Replacements on a nanobody facing a Brevibacillus recombinase family protein

An acidic residue, an aspartate at the end of a helix, gives this target site its character: it offers a negative charge beside a largely nonpolar surface. The target is a recombinase family protein from Brevibacillus, possibly one domain of it, and the binder is a nanobody. Everything here, structures and rankings alike, is computed by a model and not measured, so whether any design really binds is unknown.

Target sequence: MKMIGVYSRTATKDEEAIKLQKEKCLMLIEKGRKVIFFTDNGVSGLENDRDGIAAMFEVARHNALERVIAVEPSRFSRDTNELSRIESDLRKYGVIIQYADTSTSDTVLLH
Starting nanobody: DVQLVESGGGLVQPGGSLRLSCAASESIVSKYSMAWYRQGPGEQRELVAVIFDNDFLYYADSVKGRFTISRDNAKNMVYLLMSNLRPEDTAVYYCNRLGRGPWGQGTQVTVSS

Here is the predicted structure of the unmutated complex.
């Protein structure tokens, strides 16, 4: 019922890098699930006003997301405080956070 | 800066149909995810339907199977076709860039015998 979100971001416009991020995240998703992509192509990880992340939160706060996947935490933000706030807000909305780069995170689902 | 103008609301009997229209003042409908919201008397605004920028669709459970969201990128329009309307669908309906302001004045839909 709930959708699975995939969040992708690059600091400079790069369609191929976005595609690769999406592909990595899709590997964590079981078949038959409804997947929605939230993308900020060419947007700094220090920028607070991003269309992709705003859409993600809007869907999340209406209880429509089961989880959101990104390749690694800095996709959400390169500012540690902002990253913590994003993760906290997603958890508040009941959204599970996963990171596809398993070499850097042992407990992805704790977020 | 961008203006969204909703229209097509009205008074309809239960089981009836309406088609809502949303006109955007700029060419944004093809670029962004677009949504319909509604707000009943004394209630908070609720998300009804989304057409994502990749054309995936989302519907709230309360309207699934009865409402259809669509868009016409050439005309910069978003639509909500509402079928089998019920009294609980009575609300002011708003079109929006999935929660990113500004909001229009909305269009009133009233479902009553």
């Amino acid at each position: 019922m709930k959708m699975i979100g995939v969040y992708s971001r690059t600091a400079t416009k790069d369609e191929e890098a976005i595609k690769l991020q999406k592909e990595k995240c899709l590997m964590l998703i079981e078949k038959g699930r409804k997947v929605i992509f939230f993308t900020d192509n060419g947007v700094s990880g220090l920028e607070n006003d991003r269309d992709g992340i705003a859409a993600m939160f809007e869907v999340a706060r209406h209880n429509a997301l089961e989880r959101v996947i990104a390749v690694e935490p800095s996709r959400f933000s390169r500012d540690t405080n902002e990253l913590s706030r994003i993760e906290s807000d997603l958890r508040k909305y009941g959204v599970i956070i996963q990171y596809a780069d398993t070499s850097t995170s042992d407990t992805v689902l704790l977020h | 800066d961008v203006q969204l103008v909703e229209s097509g609301g009205g008074l309809v009997q239960p089981g009836g149909s309406l088609r809502l229209s949303c006109a955007a003042s700029e060419s944004i409908v093809s670029k962004y995810s677009m949504a319909w919201y509604r707000q009943g008397p004394g209630e908070q605004r609720e998300l009804v339907a989304v057409i994502f920028d990749n054309d995936f669709l989302y519907y709230a459970d309360s309207v699934k199977g009865r409402f259809t969201i669509s868009r016409d990128n050439a005309k910069n329009m978003v639509y909500l076709l509402m079928s089998n309307l019920r009294p609980e669908d009575t609300a002011v309906y708003y079109c929006n860039r999935l929660g990113r302001g500004p909001w229009g004045q909305g269009t009133q839909v009233t479902v009553s015998s």

Numbering runs sequentially along each chain, not by an antibody scheme. The aspartate is the target's Asp51. In the starting pose the binder's Tyr32 rests against it, and the binder's Arg97 and Arg100 form salt bridges with it. The second binding loop, CDR2, lies over the target's strand residues Val35 and Ile36, with Phe52, Phe56 and Tyr58 making contact there or on nearby Met3, Val59 and Ala64. The binder's framework residues Tyr37 and Leu47 touch the target's Glu58 and His62. Each candidate below is compared with the parent, the best-ranked design so far; a candidate that ranks higher becomes the new parent.

Candidate 1. In CDR2, what does phenylalanine 52 to leucine do?

Result. It ranks higher and becomes the parent. Phe52 touches the target's Met3, Ile36 and Val59; Leu52 touches Ile36 and Phe38. The pose shifts, Ser33 gains hydrogen bonds to Asp51, and Arg97 loses its salt bridge there. Leucine probably suits the spot because it is still nonpolar.

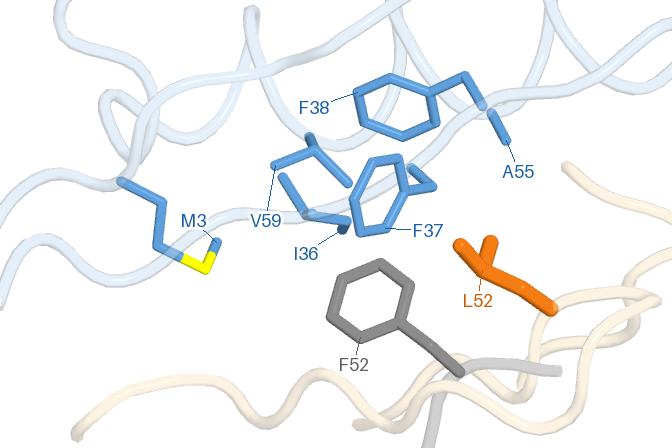
Phenylalanine 52 to leucine, with the old side chain gray, the new one orange, and target residues including Met3, Ile36, Phe38 and Val59 blue. Each close-up shows one of several predicted models, with close polar atoms joined by dashes; some don't hold up in repeat predictions, and the text doesn't count them.

Candidate 2. In CDR1, what follows from serine 33 to lysine?

Result. A large predicted loss; the parent stays. Ser33 bonds to the target's Asp51 through both backbone and side chain. Lys33 gives up both bonds, lies against Ile36 and bonds to the backbone of Phe37. Leu52 also loses Phe38, and Asn54 its bond to the Phe37 backbone. A likely reason is that a charged side chain gains little beside nonpolar Ile36.

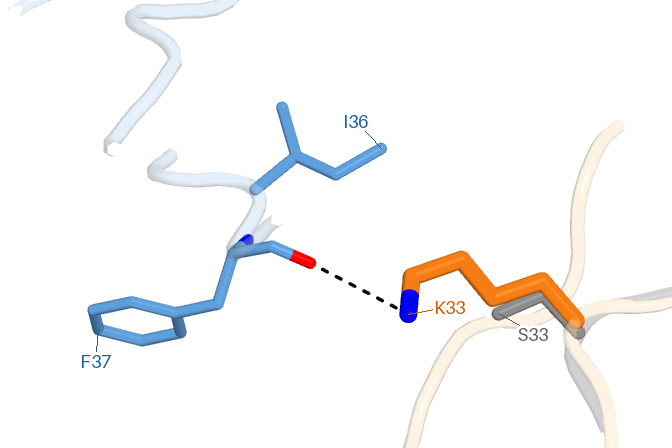
Serine 33 to lysine near the target's Ile36 and Phe37, with the old binder laid onto the new pose.

Candidate 3. Same position, different chemistry: how does serine 33 to asparagine fare?

Result. It ranks lower than the parent, which stays. Asn33 keeps the hydrogen bonds to the target's Asp51 and adds contact with it, and Arg97 regains a salt bridge there. The only listed loss is Leu98 against Ala54. These contacts do not explain the lower rank.

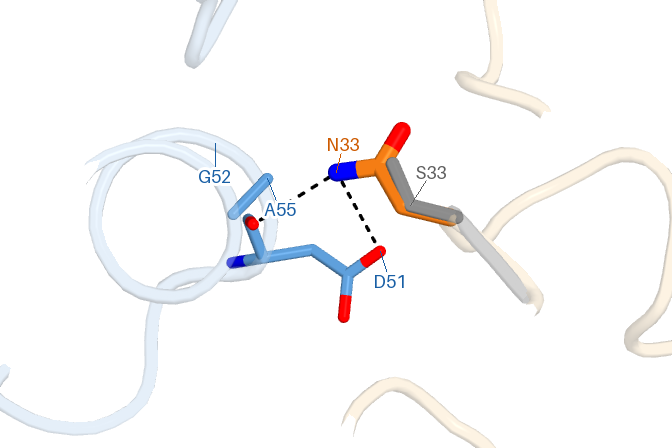
Serine 33 to asparagine near the target's Asp51, Gly52 and Ala55.

Candidate 4. What if three residues change together: tyrosine 32 to asparagine, arginine 97 to histidine and arginine 100 to aspartate?

Result. Predicted affinity is far lower, and the parent stays. In the parent, Tyr32 rests on the target's Asp51, while both arginines pair with Asp49 and Arg100 also touches Ala54. The model settles on no reliable pose for the candidate, so its new contacts cannot be read. Placing an aspartate near the target's acids probably invites repulsion, but the three effects cannot be separated.

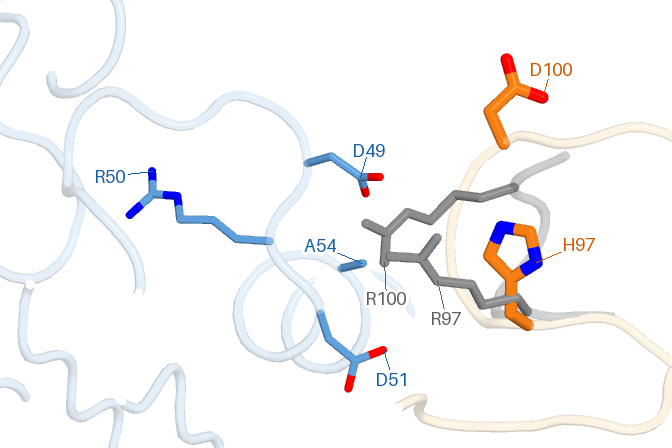
Arginine 97 to histidine and arginine 100 to aspartate, laid onto the earlier design's pose, near the target's Asp49, Arg50, Asp51 and Ala54.

Candidate 5. How does the parent respond to aspartate 53 to tyrosine, phenylalanine 56 to valine and arginine 97 to lysine?

Result. It ranks lower; the parent stays. Asp53 sits near the target's Asp51, a like charge, and Tyr53 only grazes that residue. Val56 keeps Ile36 but loses Met3, perhaps because it is smaller than phenylalanine. Lys97 preserves the salt bridge with Asp49. Asn54 loses its bond to the Phe37 backbone. No single replacement can be blamed.

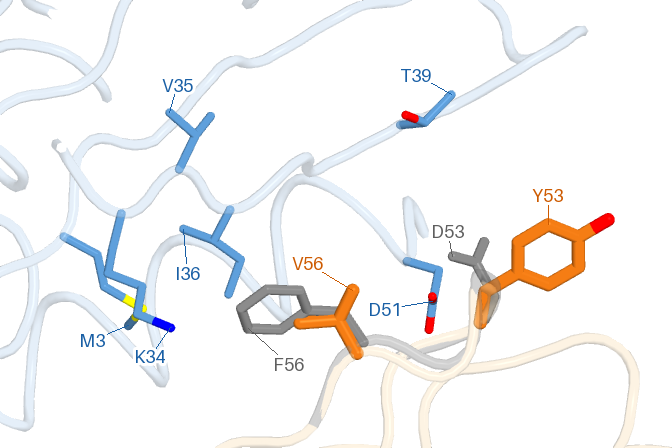
Aspartate 53 to tyrosine and phenylalanine 56 to valine near target residues including Met3, Ile36, Thr39 and Asp51.

Candidate 6. What comes of tyrosine 32 to phenylalanine, serine 33 to histidine and arginine 100 to methionine?

Result. There is a large predicted loss, and the parent is kept. Tyr32 and Ser33 both engage the target's Asp51 in the parent, and Arg100 pairs with Asp49. With no trustworthy pose, the new contacts stay unknown. Methionine has no charge to offer Asp49, which may contribute, though the other two changes are mixed in.

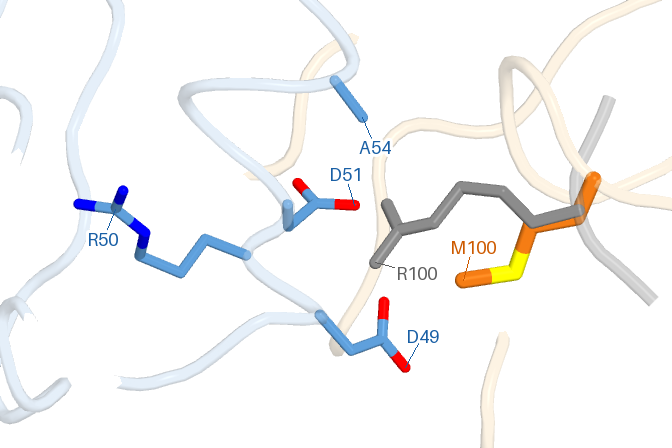
Arginine 100 to methionine, laid onto the earlier design's pose, near the target's Asp49, Arg50, Asp51 and Ala54.

Candidate 7. Can CDR2 take leucine 52 to tyrosine, asparagine 54 to phenylalanine and phenylalanine 56 to methionine at once?

Result. The candidate ranks far lower, so the parent stands. Leu52 touches the target's Ile36 and Phe38, Asn54 bonds to the backbone of Phe37, and Phe56 covers Met3 and Ile36. The candidate's pose is too uncertain to show what replaces these. Phenylalanine cannot supply the side-chain hydrogen bond of Asn54, one plausible cost among three changes.

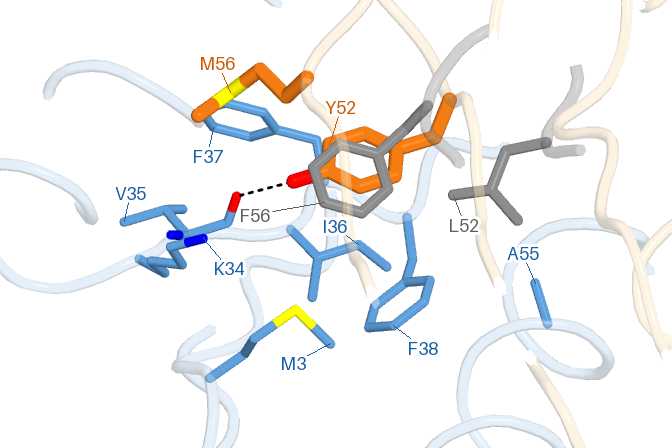
Leucine 52 to tyrosine and phenylalanine 56 to methionine near target residues including Met3, Ile36, Phe37 and Phe38.

Candidate 8. What do serine 33 to glutamate, aspartate 53 to glutamate and phenylalanine 56 to leucine do together?

Result. A predicted loss, and no change of parent. Glu33 drops the bonds to the target's Asp51 and lies on Ile36; Glu53 reaches Phe37; Leu56 only grazes Val35. The pose shifts, Tyr32 leaves Asp51, and Arg97 regains its salt bridge there. A negative charge at position 33 probably sits poorly near Asp51, but the contributions remain entangled.

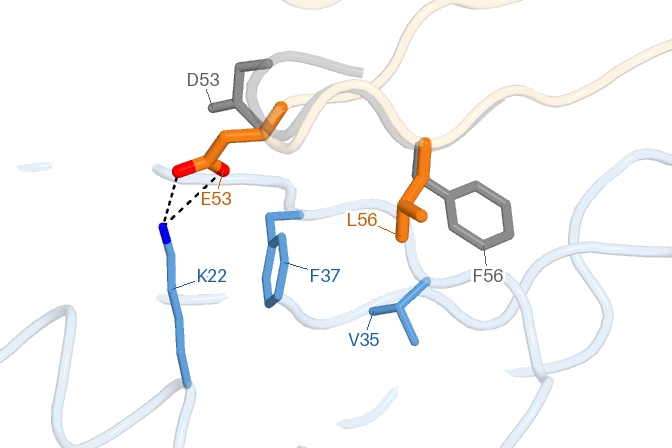
Aspartate 53 to glutamate and phenylalanine 56 to leucine near the target's Lys22, Val35 and Phe37, with the old binder laid onto the new pose.

Candidate 9. And leucine 52 to tyrosine, aspartate 53 to asparagine and arginine 100 to phenylalanine?

Result. Predicted affinity is much lower; the parent holds. The parent's Leu52 lies on the target's Ile36 and Phe38, and its Arg100 pairs with Asp49. Again the model gives no dependable pose to compare. Losing the positive charge of Arg100 may hurt beside Asp49, but nothing here isolates it.

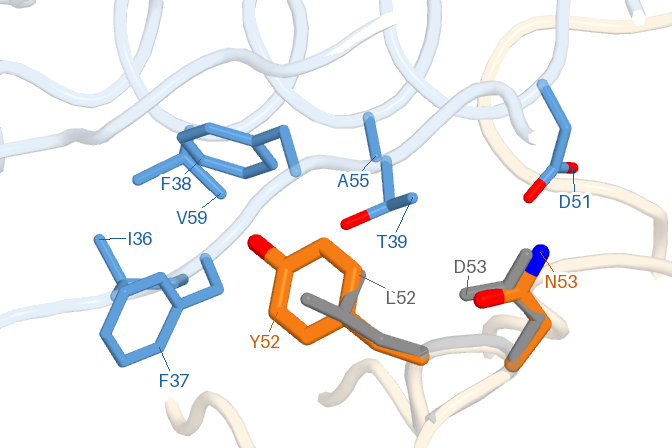
Leucine 52 to tyrosine and aspartate 53 to asparagine, laid onto the earlier design's pose, near target residues including Ile36, Phe38 and Asp51.

Candidate 10. What if asparagine 54 becomes glutamate, tyrosine 58 aspartate and leucine 98 alanine?

Result. It ranks far lower, leaving the parent in place. Tyr58 covers the target's Met3 and Ala64, Leu98 touches Ala54, Ala55 and Glu58, and Asn54 bonds to the Phe37 backbone. The candidate has no reliable pose. Aspartate is a poor chemical match for nonpolar Met3 and Ala64, a possible part of the combined loss.

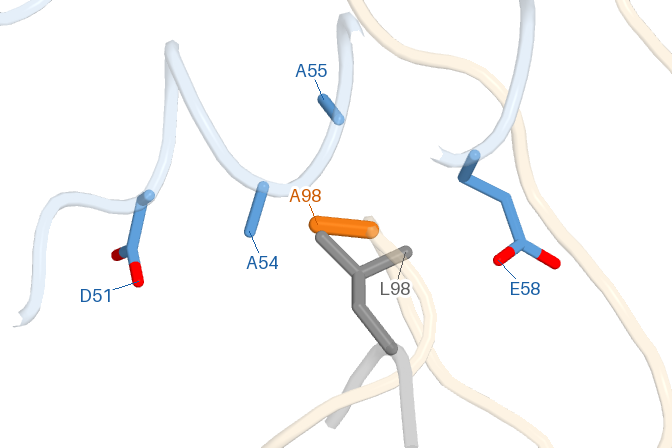
Leucine 98 to alanine near the target's Asp51, Ala54, Ala55 and Glu58.

Candidate 11. How do tyrosine 32 to arginine, phenylalanine 56 to tyrosine and tyrosine 58 to arginine perform?

Result. A large predicted loss; the parent stays. Arg32 does form a salt bridge with the target's Asp51, and Tyr56 keeps Met3 and Ile36. Yet Ser33 loses its bonds to Asp51, Tyr37 loses its bond to Glu58, and Arg58 merely brushes His62 and Ala64. The new salt bridge apparently does not repay these losses, whose separate causes are unresolved.

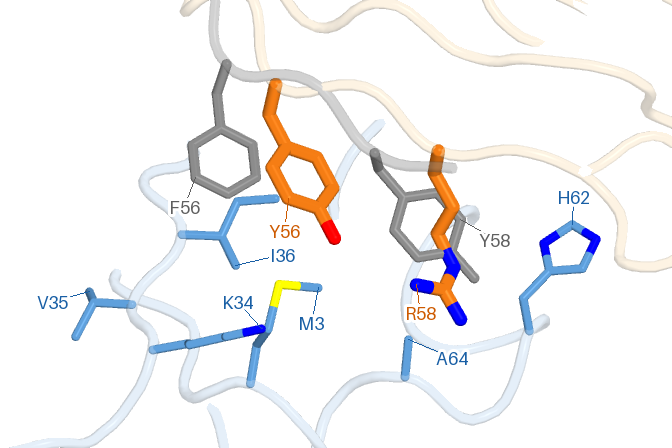
Phenylalanine 56 to tyrosine and tyrosine 58 to arginine near target residues including Met3, Ile36, His62 and Ala64.

Candidate 12. What do aspartate 53 to glutamate, phenylalanine 56 to glutamine and leucine 57 to isoleucine bring?

Result. A predicted gain: all three replacements carry forward in the new parent. Gln56 exchanges the target's Met3 for Phe37, keeps Ile36, and bonds to the Phe37 backbone. Glu53 grazes Thr39 and Asp51, and residue 57 has no steady contact before or after. Glutamine's polar side chain can hydrogen-bond where phenylalanine's cannot, which may help, but credit is shared.

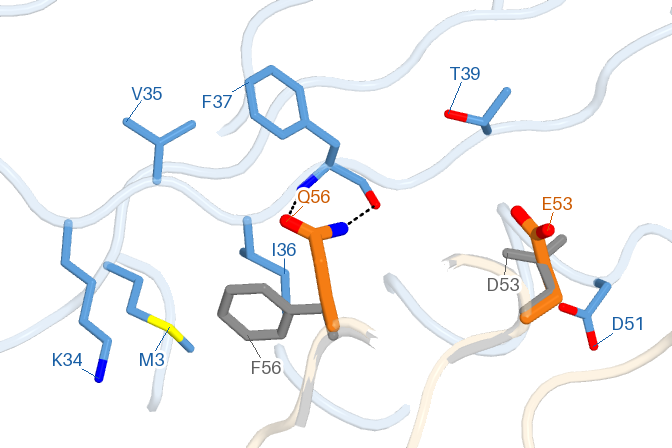
Aspartate 53 to glutamate and phenylalanine 56 to glutamine near target residues including Met3, Ile36, Phe37 and Thr39.

Candidate 13. On that parent, what happens with lysine 31 to isoleucine, serine 33 to asparagine and leucine 52 to phenylalanine?

Result. It ranks higher, and all three replacements are carried forward. Asn33 trades its bonds to the target's Asp51 for one to the Phe37 backbone, while Tyr32 now bonds to Asp51. Phe52 touches Met3, Ile36 and Val59, and Glu53 gains a salt bridge with Lys22. Ile31 makes no steady contact. Phenylalanine's larger nonpolar surface may help here, but the gain belongs to the set.

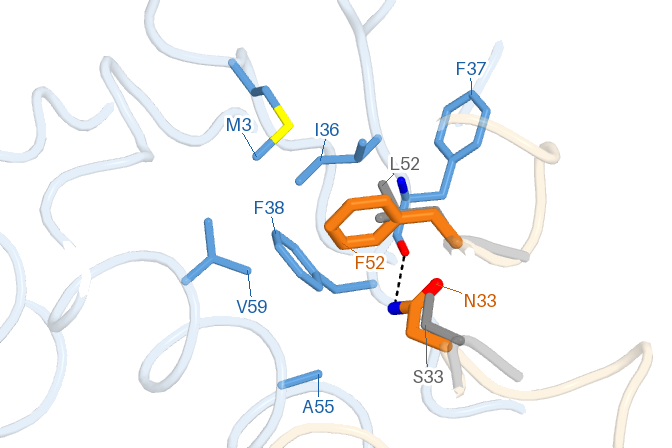
Serine 33 to asparagine and leucine 52 to phenylalanine near target residues including Met3, Ile36, Phe37 and Val59, with the old binder laid onto the new pose.

Candidate 14. What is the effect of phenylalanine at three positions, replacing tyrosine 32, asparagine 33 and tyrosine 58?

Result. Predicted affinity falls far below the parent's, so the parent stays. Phe32 loses all steady contact with the target's Asp51; Phe33 touches Asp51 and Ala55 but gives up the bond to the Phe37 backbone. Phe58 still covers Met3 and Ala64. Phenylalanine's side chain cannot form the lost hydrogen bonds, a likely cost, though the shares are unknown.

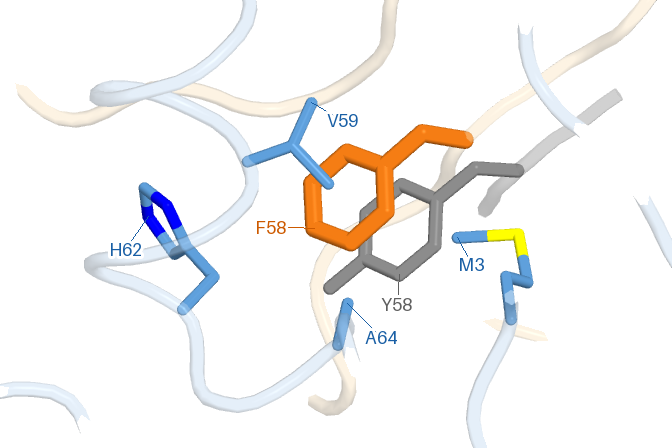
Tyrosine 58 to phenylalanine near the target's Met3, Val59, His62 and Ala64.

Candidate 15. What does asparagine 54 to aspartate do by itself?

Result. It ranks far lower; the parent is unchanged. Asn54 bonds to the backbone of the target's Val35 and lies on Phe37, whereas Asp54 holds no steady contact. Tyr32 also leaves Asp51, and Asn33 loses the Phe37 backbone. The added negative charge probably suits this spot less well than a neutral amide.

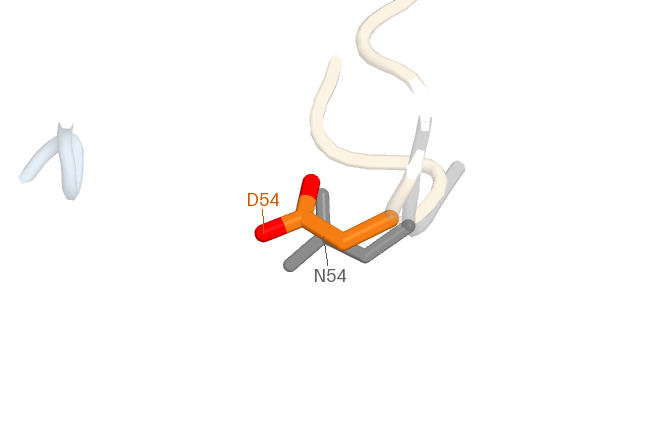
Asparagine 54 to aspartate, with the old binder laid onto the new pose and no target residue close enough to be drawn.

Candidate 16. What if glutamate 53 and asparagine 54 both become aspartate, and glutamine 56 becomes lysine?

Result. Another large predicted loss leaves the parent in place. Glu53 pairs with the target's Lys22, bonds to Thr39 and touches Phe37; Asp53 keeps none of this, perhaps because it is shorter. Asp54 again has no steady contact. Lys56 stays on Ile36 and Phe37 but leaves Lys34. Asparagine 54 to aspartate is costly alone, but the other two shares are unclear.

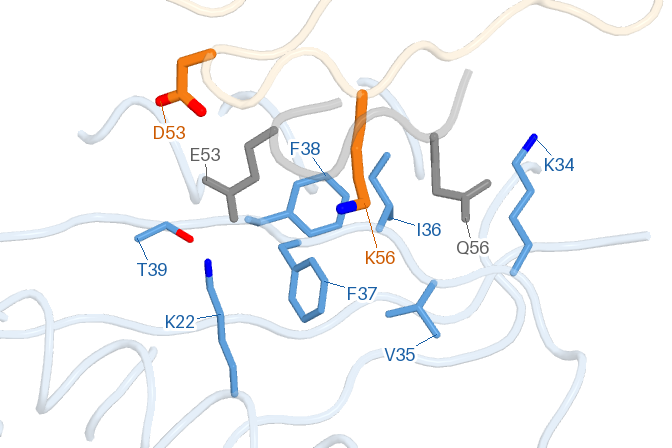
Glutamate 53 to aspartate and glutamine 56 to lysine near target residues including Lys22, Lys34, Ile36 and Thr39.

Candidate 17. And glutamate 53 to tyrosine, alone?

Result. The candidate ranks far lower, and the parent remains. Tyr53 only skims the target's Thr39, losing the salt bridge with Lys22 and the contact with Phe37. Tyr32 drops away from Asp51, and Asn33 loses its backbone bond at Phe37. Tyrosine has no negative charge to pair with Lys22, the likeliest reason.

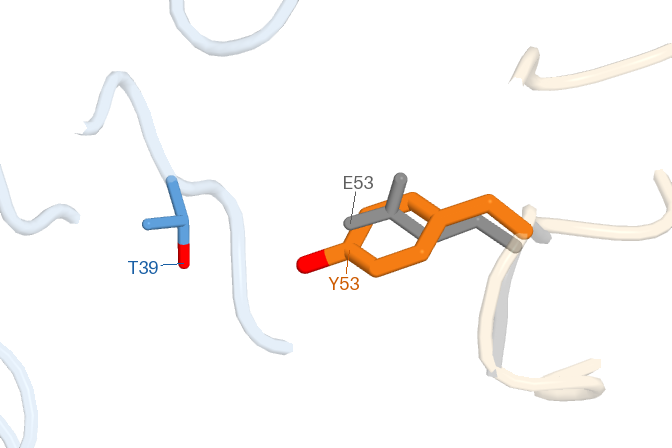
Glutamate 53 to tyrosine near the target's Thr39, with the old binder laid onto the new pose.

The best-ranked design overall is therefore candidate 13, predicted to be far better than the start. It differs by Ile31, Asn33, Glu53, Gln56 and Ile57; position 52 is phenylalanine again.

Final nanobody: DVQLVESGGGLVQPGGSLRLSCAASESIVSIYNMAWYRQGPGEQRELVAVIFENDQIYYADSVKGRFTISRDNAKNMVYLLMSNLRPEDTAVYYCNRLGRGPWGQGTQVTVSS

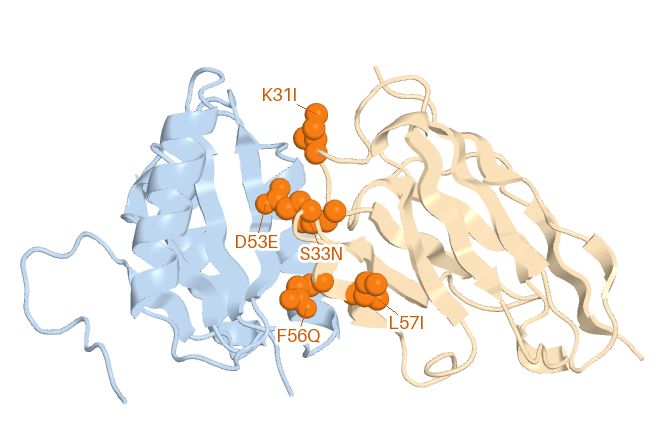
The whole final complex, with the target pale blue, the binder pale orange, and the side chains that differ from the start shown as orange spheres.

What does this target want from a binder? The predictions favor tyrosine at 32 and arginines at 97 and 100 around the target's Asp49 and Asp51, although every change at these positions came in a combination. Position 53 favors glutamate, which can pair with Lys22 in the final setting; tyrosine there is costly on its own. Position 54 favors asparagine, and aspartate is clearly worse.

Position 52 favors a nonpolar side chain, leucine or phenylalanine depending on its neighbors. Position 33 also depends on context: asparagine ranks lower as a single change but belongs to the best set, while lysine alone is strongly disfavored. Glutamine at 56 is promising but never tested alone. Tyr58 and Leu98 cover nonpolar ground, and their replacements appear only in losing combinations. Tyr37 and Leu47 are never varied, so their contacts are suggestive only. Above all, avoid judging by one new contact: a fresh salt bridge at 32 accompanies a large predicted loss.